Q: How does a binder grip a helical surface where greasy leucines lie among charged side chains? It has to cover the first without burying the second unpaired. Here the target is a bacterial DUF465 domain-containing protein, and the design is an 82-residue minibinder.

Target sequence: MSFVLEKHWDRLLKEIAACEVAVREIETDLRLRAMSNDASDRELALLRRLKHEKADLLYRCQNLREAFIALLGKSSIAAE

Starting design: MSRRERQLRRLIRDFLLLKLEESDHGRFYRAYRREFVPDYGPSREEQEEYERAEREAAAIRELLRDLDREEEEEEREEEEED

Predicted complex (target, then binder):
Amino acid sequence: MSFVLEKHWDRLLKEIAACEVAVREIETDLRLRAMSNDASDRELALLRRLKHEKADLLYRCQNLREAFIALLGKSSIAAE
Amino acid sequence: MSRRERQLRRLIRDFLLLKLEESDHGRFYRAYRREFVPDYGPSREEQEEYERAEREAAAIRELLRDLDREEEEEEREEEEED
Repeated sequence: MSFVLEKHWDRLLKEIAACEVAVREIETDLRLRAMSNDASDRELALLRRLKHEKADLLYRCQNLREAFIALLGKSSIAAE
Repeated sequence: MSRRERQLRRLIRDFLLLKLEESDHGRFYRAYRREFVPDYGPSREEQEEYERAEREAAAIRELLRDLDREEEEEEREEEEED
């Protein structure tokens, strides 16, 4: 049981890091496309939606991390 | 089984569900790039990563079914403890 929990904890941390990178990548695309002036309003709206959705996923991943920490009342899982 | 261990298992289930949502988002982002980026062709490595992600999503769905069975067993154990 503890081994299985440790495995998923590591995956949660990796997912948070991946989401942070992905949010920055989408934000970069949005900035570049907006500056280029050849992106349509539809493309820019889609990019803003994608950025918002990824940011929401990141926020929810961070909340899950906080819930894991709070439930255990200690940093033993986080240290692993 | 302790209440804390049951709560941790439920958090893992929530994480797996969130991972499936993230997989769906990745599919939408690829569709965006395919539609709006001229001459877009994913590299061989990108295509392999997309295929791997789809297999992982399928495996996660199977894990969620297994976790549902474990949760039902946990509830049975709860009923038997006195």

A: The binder lays its first helix along that surface. All structures and outcomes here are computed predictions, and real binding may differ.

Q: The first trial is the replacement I12L. What happens?

A: The binder's I12 rests against target L5 and H8. With leucine, the design is about as likely to bind, by the model. L12 keeps only H8, so the contact with L5 seems dispensable. The start remains the working design.

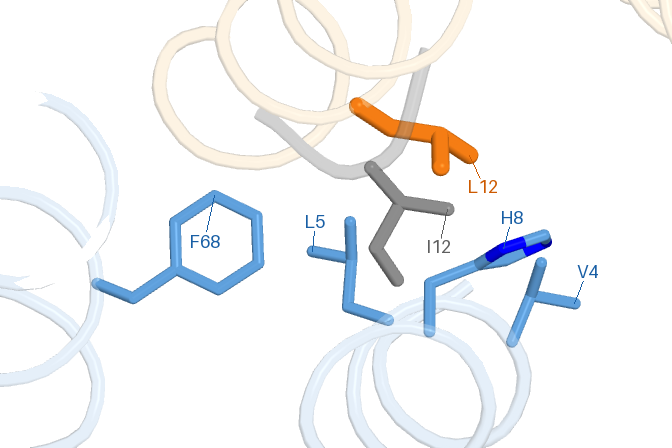
Binder I12L near target L5 and H8, with the old side chain in gray, the new in orange and target residues in blue. The close-ups each come from a single predicted structure, whose polar contacts are dashed; a bond that most other predictions lack is treated as absent in the text.

Q: What about Y29V?

A: Binder Y29 lies against target I26 and hydrogen-bonds to target D29. The model makes this variant less likely to bind, and cannot place it reliably. Valine is short and has no hydroxyl, so it probably supplies neither interaction. Y29 stays.

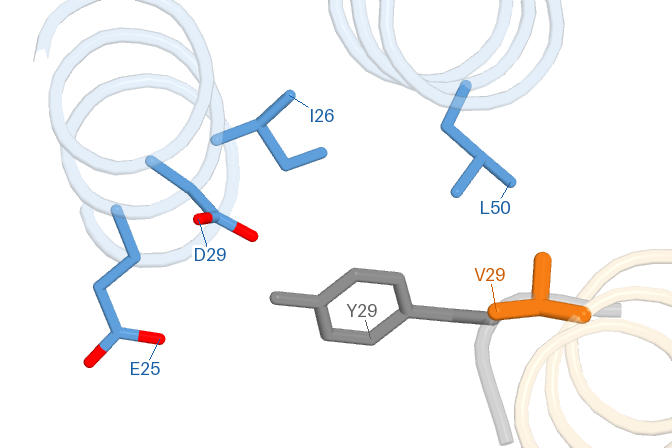
Binder Y29V beside target I26 and D29.

Q: And F15Y?

A: Binder F15 sits among target R11, L12, E15 and L64. Binding becomes less likely, by the model, with no dependable arrangement of the complex. The added hydroxyl may be poorly accommodated there, and the replacement is dropped.

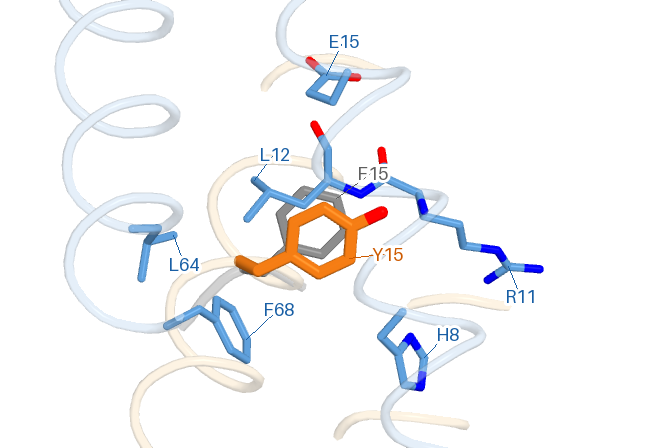
Binder F15Y, laid onto the earlier design's pose, among target R11, L12, E15 and L64.

Q: How do Y32G and F36Y fare together?

A: Binder Y32 hydrogen-bonds to target E43 and covers L46, L47 and L50, while binder F36 meets E43 and L46. The pair is less likely to bind, by the model, and is set aside. Its placement is uncertain. Glycine removes a ring and tends to loosen helices, but neither replacement can be blamed separately.

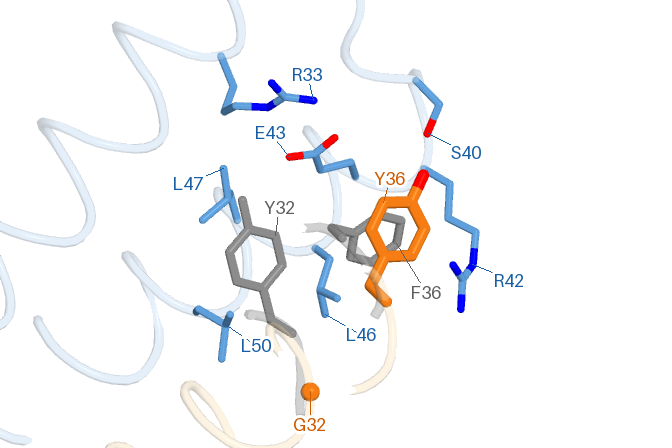
Binder Y32G and F36Y, laid onto the earlier design's pose, near target E43, L46, L47 and L50.

Q: What does E22A do?

A: Binder E22 forms a salt bridge with target K54 and touches L57, but also lies against the like-charged target E15. By the model, the variant is more likely to bind. Alanine only grazes those residues, and binder L18 now reaches target L64. Relief from repulsion plausibly outweighs the lost bridge. This becomes the working design.

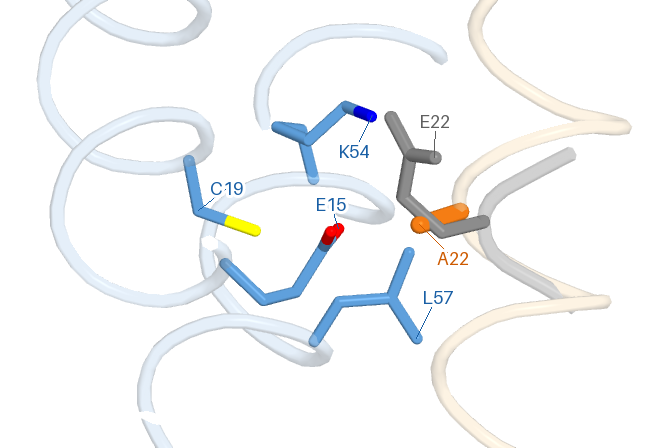
Binder E22A near target E15, K54 and L57.

Q: Next is F15W.

A: The binder's phenylalanine contacts target R11, L12, E15 and L64. Tryptophan leaves the predicted chance of binding about the same. It keeps those neighbours and adds target H8, so there appears to be room for a larger ring but no reward. F15 is retained.

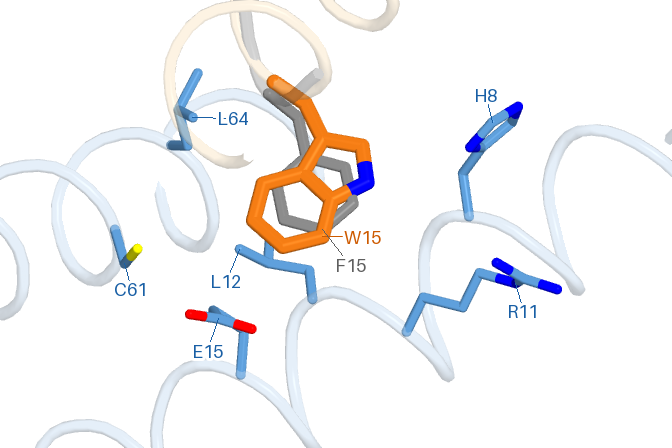
Binder F15W among target H8, R11, L12, E15 and L64.

Q: And F15L?

A: This replaces the same ring, between the target's leucines and its charged R11 and E15. The design is more likely to bind, by the model. Binder L15 touches target H8, L12 and L64, clear of the charged pair. Binder L11 gains contact with L64 as binder L18 loses it. Leucine may suit the nonpolar patch without crowding the charges, and it joins the working design.

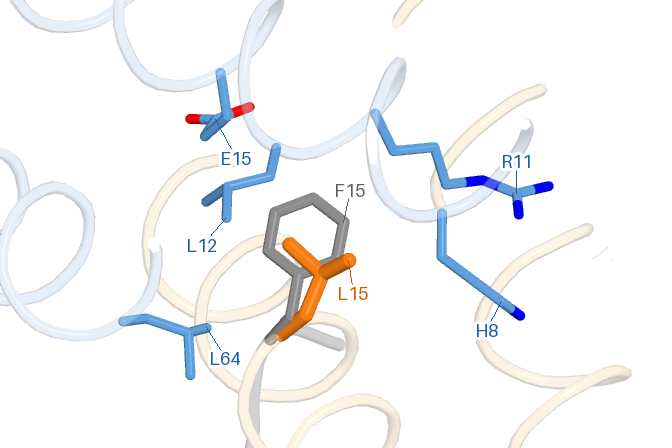
Binder F15L with target H8, R11, L12, E15 and L64.

Q: What comes of D14E?

A: Binder D14 leans on target L64. The model finds binding neither more nor less likely. Glutamate keeps that contact and the same charge, which may explain the indifference, although binder Y32 also picks up target L46. D14 stays.

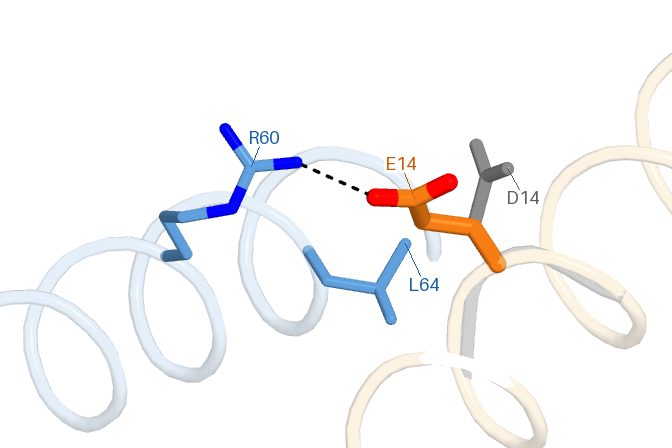
Binder D14E beside target R60 and L64.

Q: And I12V?

A: In the working design, binder I12 touches target H8 and F68. Predicted binding is essentially unchanged. Valine retains only H8, as leucine did, suggesting that this position accepts various aliphatic shapes. It is not carried forward.

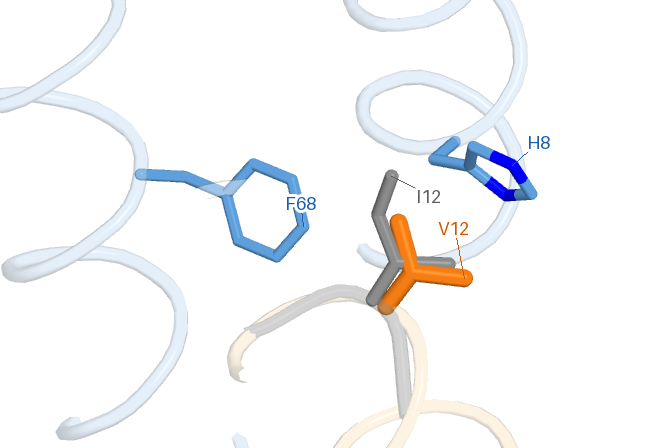
Binder I12V near target H8 and F68.

Q: What happens with E35Y?

A: Binder E35 now only brushes target R42. The variant is far less likely to bind, by the model, and has no reliable docked position. So faint a contact does not explain the drop, though the negative charge may matter near that arginine. E35 is kept.

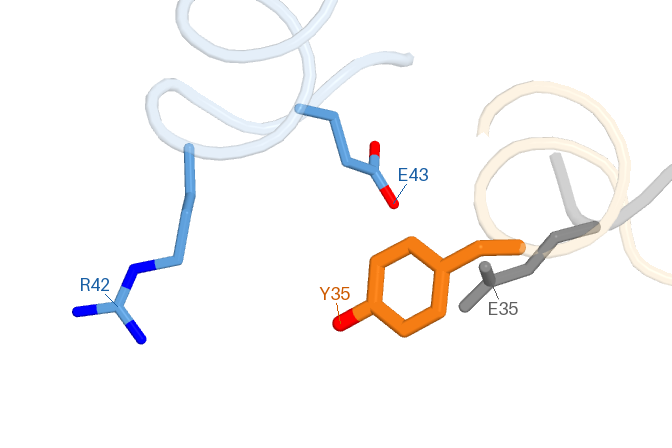
Binder E35Y near target R42 and E43.

Q: How about Y29M?

A: The binder's tyrosine again starts against target I26, hydrogen-bonded to target D29. By the model, methionine makes binding much less likely. It settles on target L50 instead. Binder H25 loses its hydrogen bond to the L50 backbone, binder R33 its salt bridge to D29, and binder E21 its contact with target L57. Binder L18 and Y32 gain target L57 and L46 respectively, apparently without compensating. Like valine, methionine lacks the ring and hydroxyl that probably anchor this region, so Y29 remains.

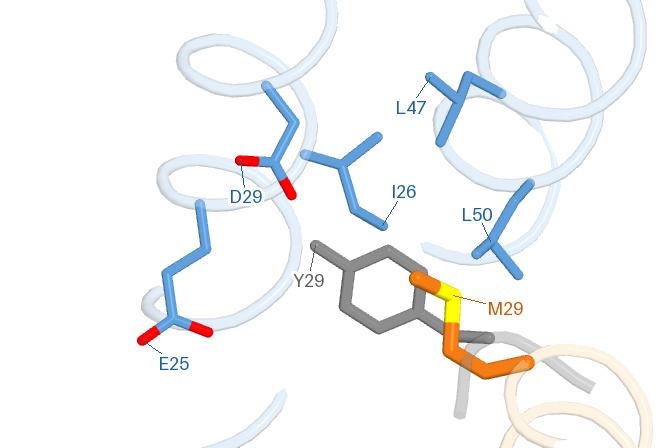
Binder Y29M among target I26, D29 and L50.

Q: What do R4Y and L63E do together?

A: Binder R4 rests on target L71, and binder L63, in the second helix, hardly reaches target H8 and R11. This design is more likely to bind, by the model. Y4 stays on L71, and E63 forms a salt bridge with R11. Binder L18 regains target L64, while binder K19 comes near the like-charged R11. A ring on leucine and an acid beside arginine are both plausible gains, but their shares are unknown. Both enter the working design.

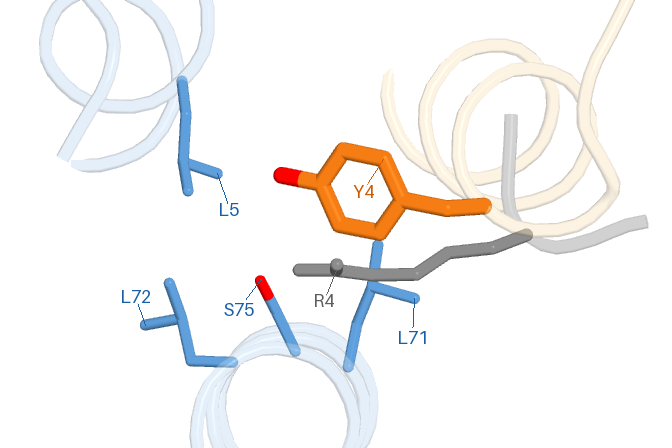
Binder R4Y near target L5 and L71.

Q: What does L15F do in this setting?

A: Binder L15 contacts target H8, L12 and L64. Restoring phenylalanine leaves the design less likely to bind, by the model. The ring meets H8, R11 and L12 but misses L64. Binder L11 also loses L64, and binder K19 no longer lies against target E15. The ring seems to disturb its neighbours' fit, and leucine stays.

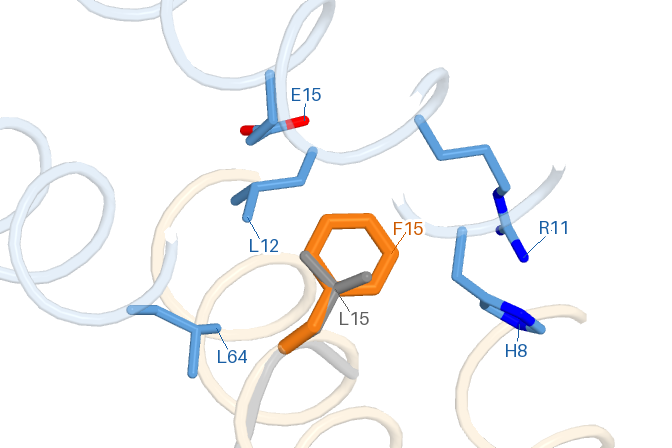
Binder L15F among target H8, R11, L12, E15 and L64.

Q: And D14E with F28R?

A: Binder D14 touches target L64, and binder F28 skims target L50. The model rates the pair about as likely to bind as the working design. E14 keeps L64, and R28 forms a salt bridge with target E53. A bridge at the rim may gain little because water competes for both charges. Neither replacement is adopted.

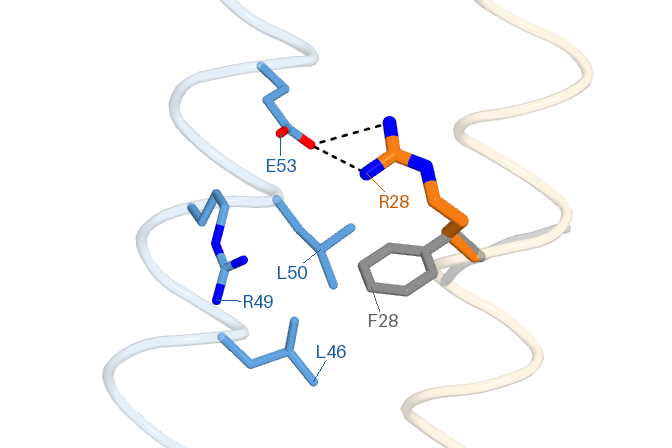
Binder F28R near target L50 and E53.

Q: What about L15F combined with K19R?

A: Binder L15 sits on target H8, L12 and L64. Binder K19 makes a salt bridge with target E15, close to target R11. Together the replacements make binding less likely, by the model. F15 adds contacts with R11 and E15, R19 loses the bridge while remaining near R11, and binder D14 leaves L64. L15F alone is already unfavorable, so the arginine's own cost is unclear. The working design is unchanged.

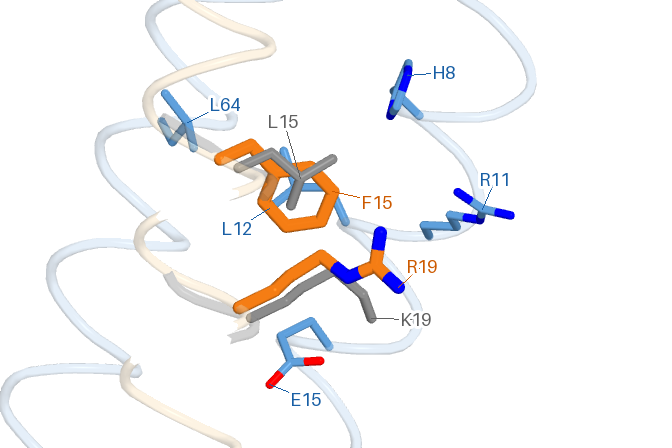
Binder L15F and K19R near target R11, L12, E15 and L64.

Q: How do L18E and E21S fare?

A: Binder L18 nestles against target R60, C61 and L64. Binder E21 touches target L57 and forms a salt bridge with R60. The model makes this variant far less likely to bind and finds no convincing placement. Putting charge on a largely nonpolar patch and removing a bridge could each contribute. Both are discarded.

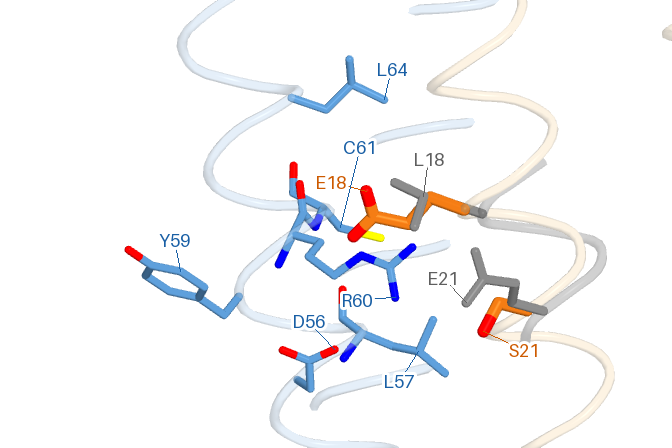
Binder L18E and E21S, laid onto the earlier design's pose, near target L57, R60, C61 and L64.

Q: And E70M?

A: Binder E70, in the second helix, has no consistent contact with the target. The predicted likelihood of binding hardly moves. Methionine makes no lasting contact either, presumably because the position lies outside the interface. E70 stays.

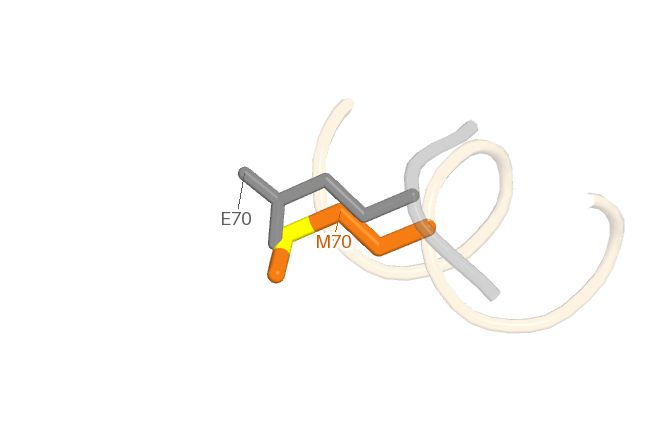
Binder E70M, with no target residue close enough to be drawn.

Q: Which design is best overall?

A: The one carrying R4Y, F15L, E22A and L63E. By the model, it is far more likely to bind than the start, and its interface is predicted with confidence.

Final design: MSRYERQLRRLIRDLLLLKLEASDHGRFYRAYRREFVPDYGPSREEQEEYERAEREAAAIREELRDLDREEEEEEREEEEED

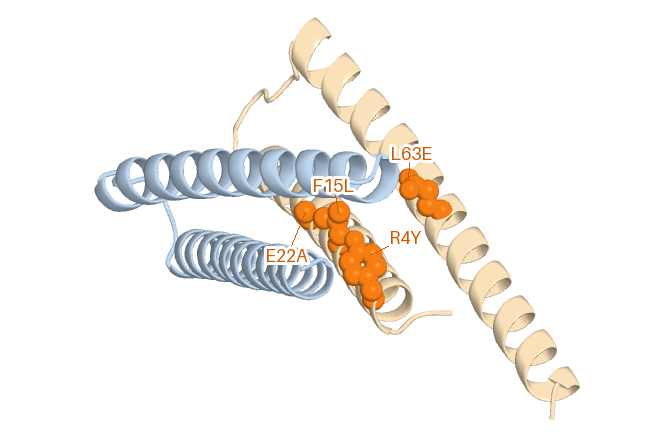
The final complex, with the target in pale blue, the binder in pale orange and side chains that differ from the start as orange spheres.

Q: What does this target want from a binder?

A: The predictions favor a long helix with a nonpolar stripe. Binder L8, L11, L15 and L18 cover target L5, L12, L64, F68 and L71, though L8 and L11 are never varied. At binder position 15, leucine does better than the aromatic rings, and at 22, alanine does better than an acid facing target E15.

Farther along, the predictions favor side chains that combine surface contact with a polar bond: binder Y29 to target D29, binder H25 to the target L50 backbone, and binder Y32 to target E43. Of these, only Y29 is tested alone. Binder E21 and E63 pair with target R60 and R11, and the support for E63 is shared with Y4.

They argue against valine or methionine at binder position 29, tyrosine at 15 or 35, and the paired replacements L18E with E21S and Y32G with F36Y. Binder positions 12, 14, 28 and 70 tolerate the replacements tried, and an extra contact does not by itself make predicted binding more likely.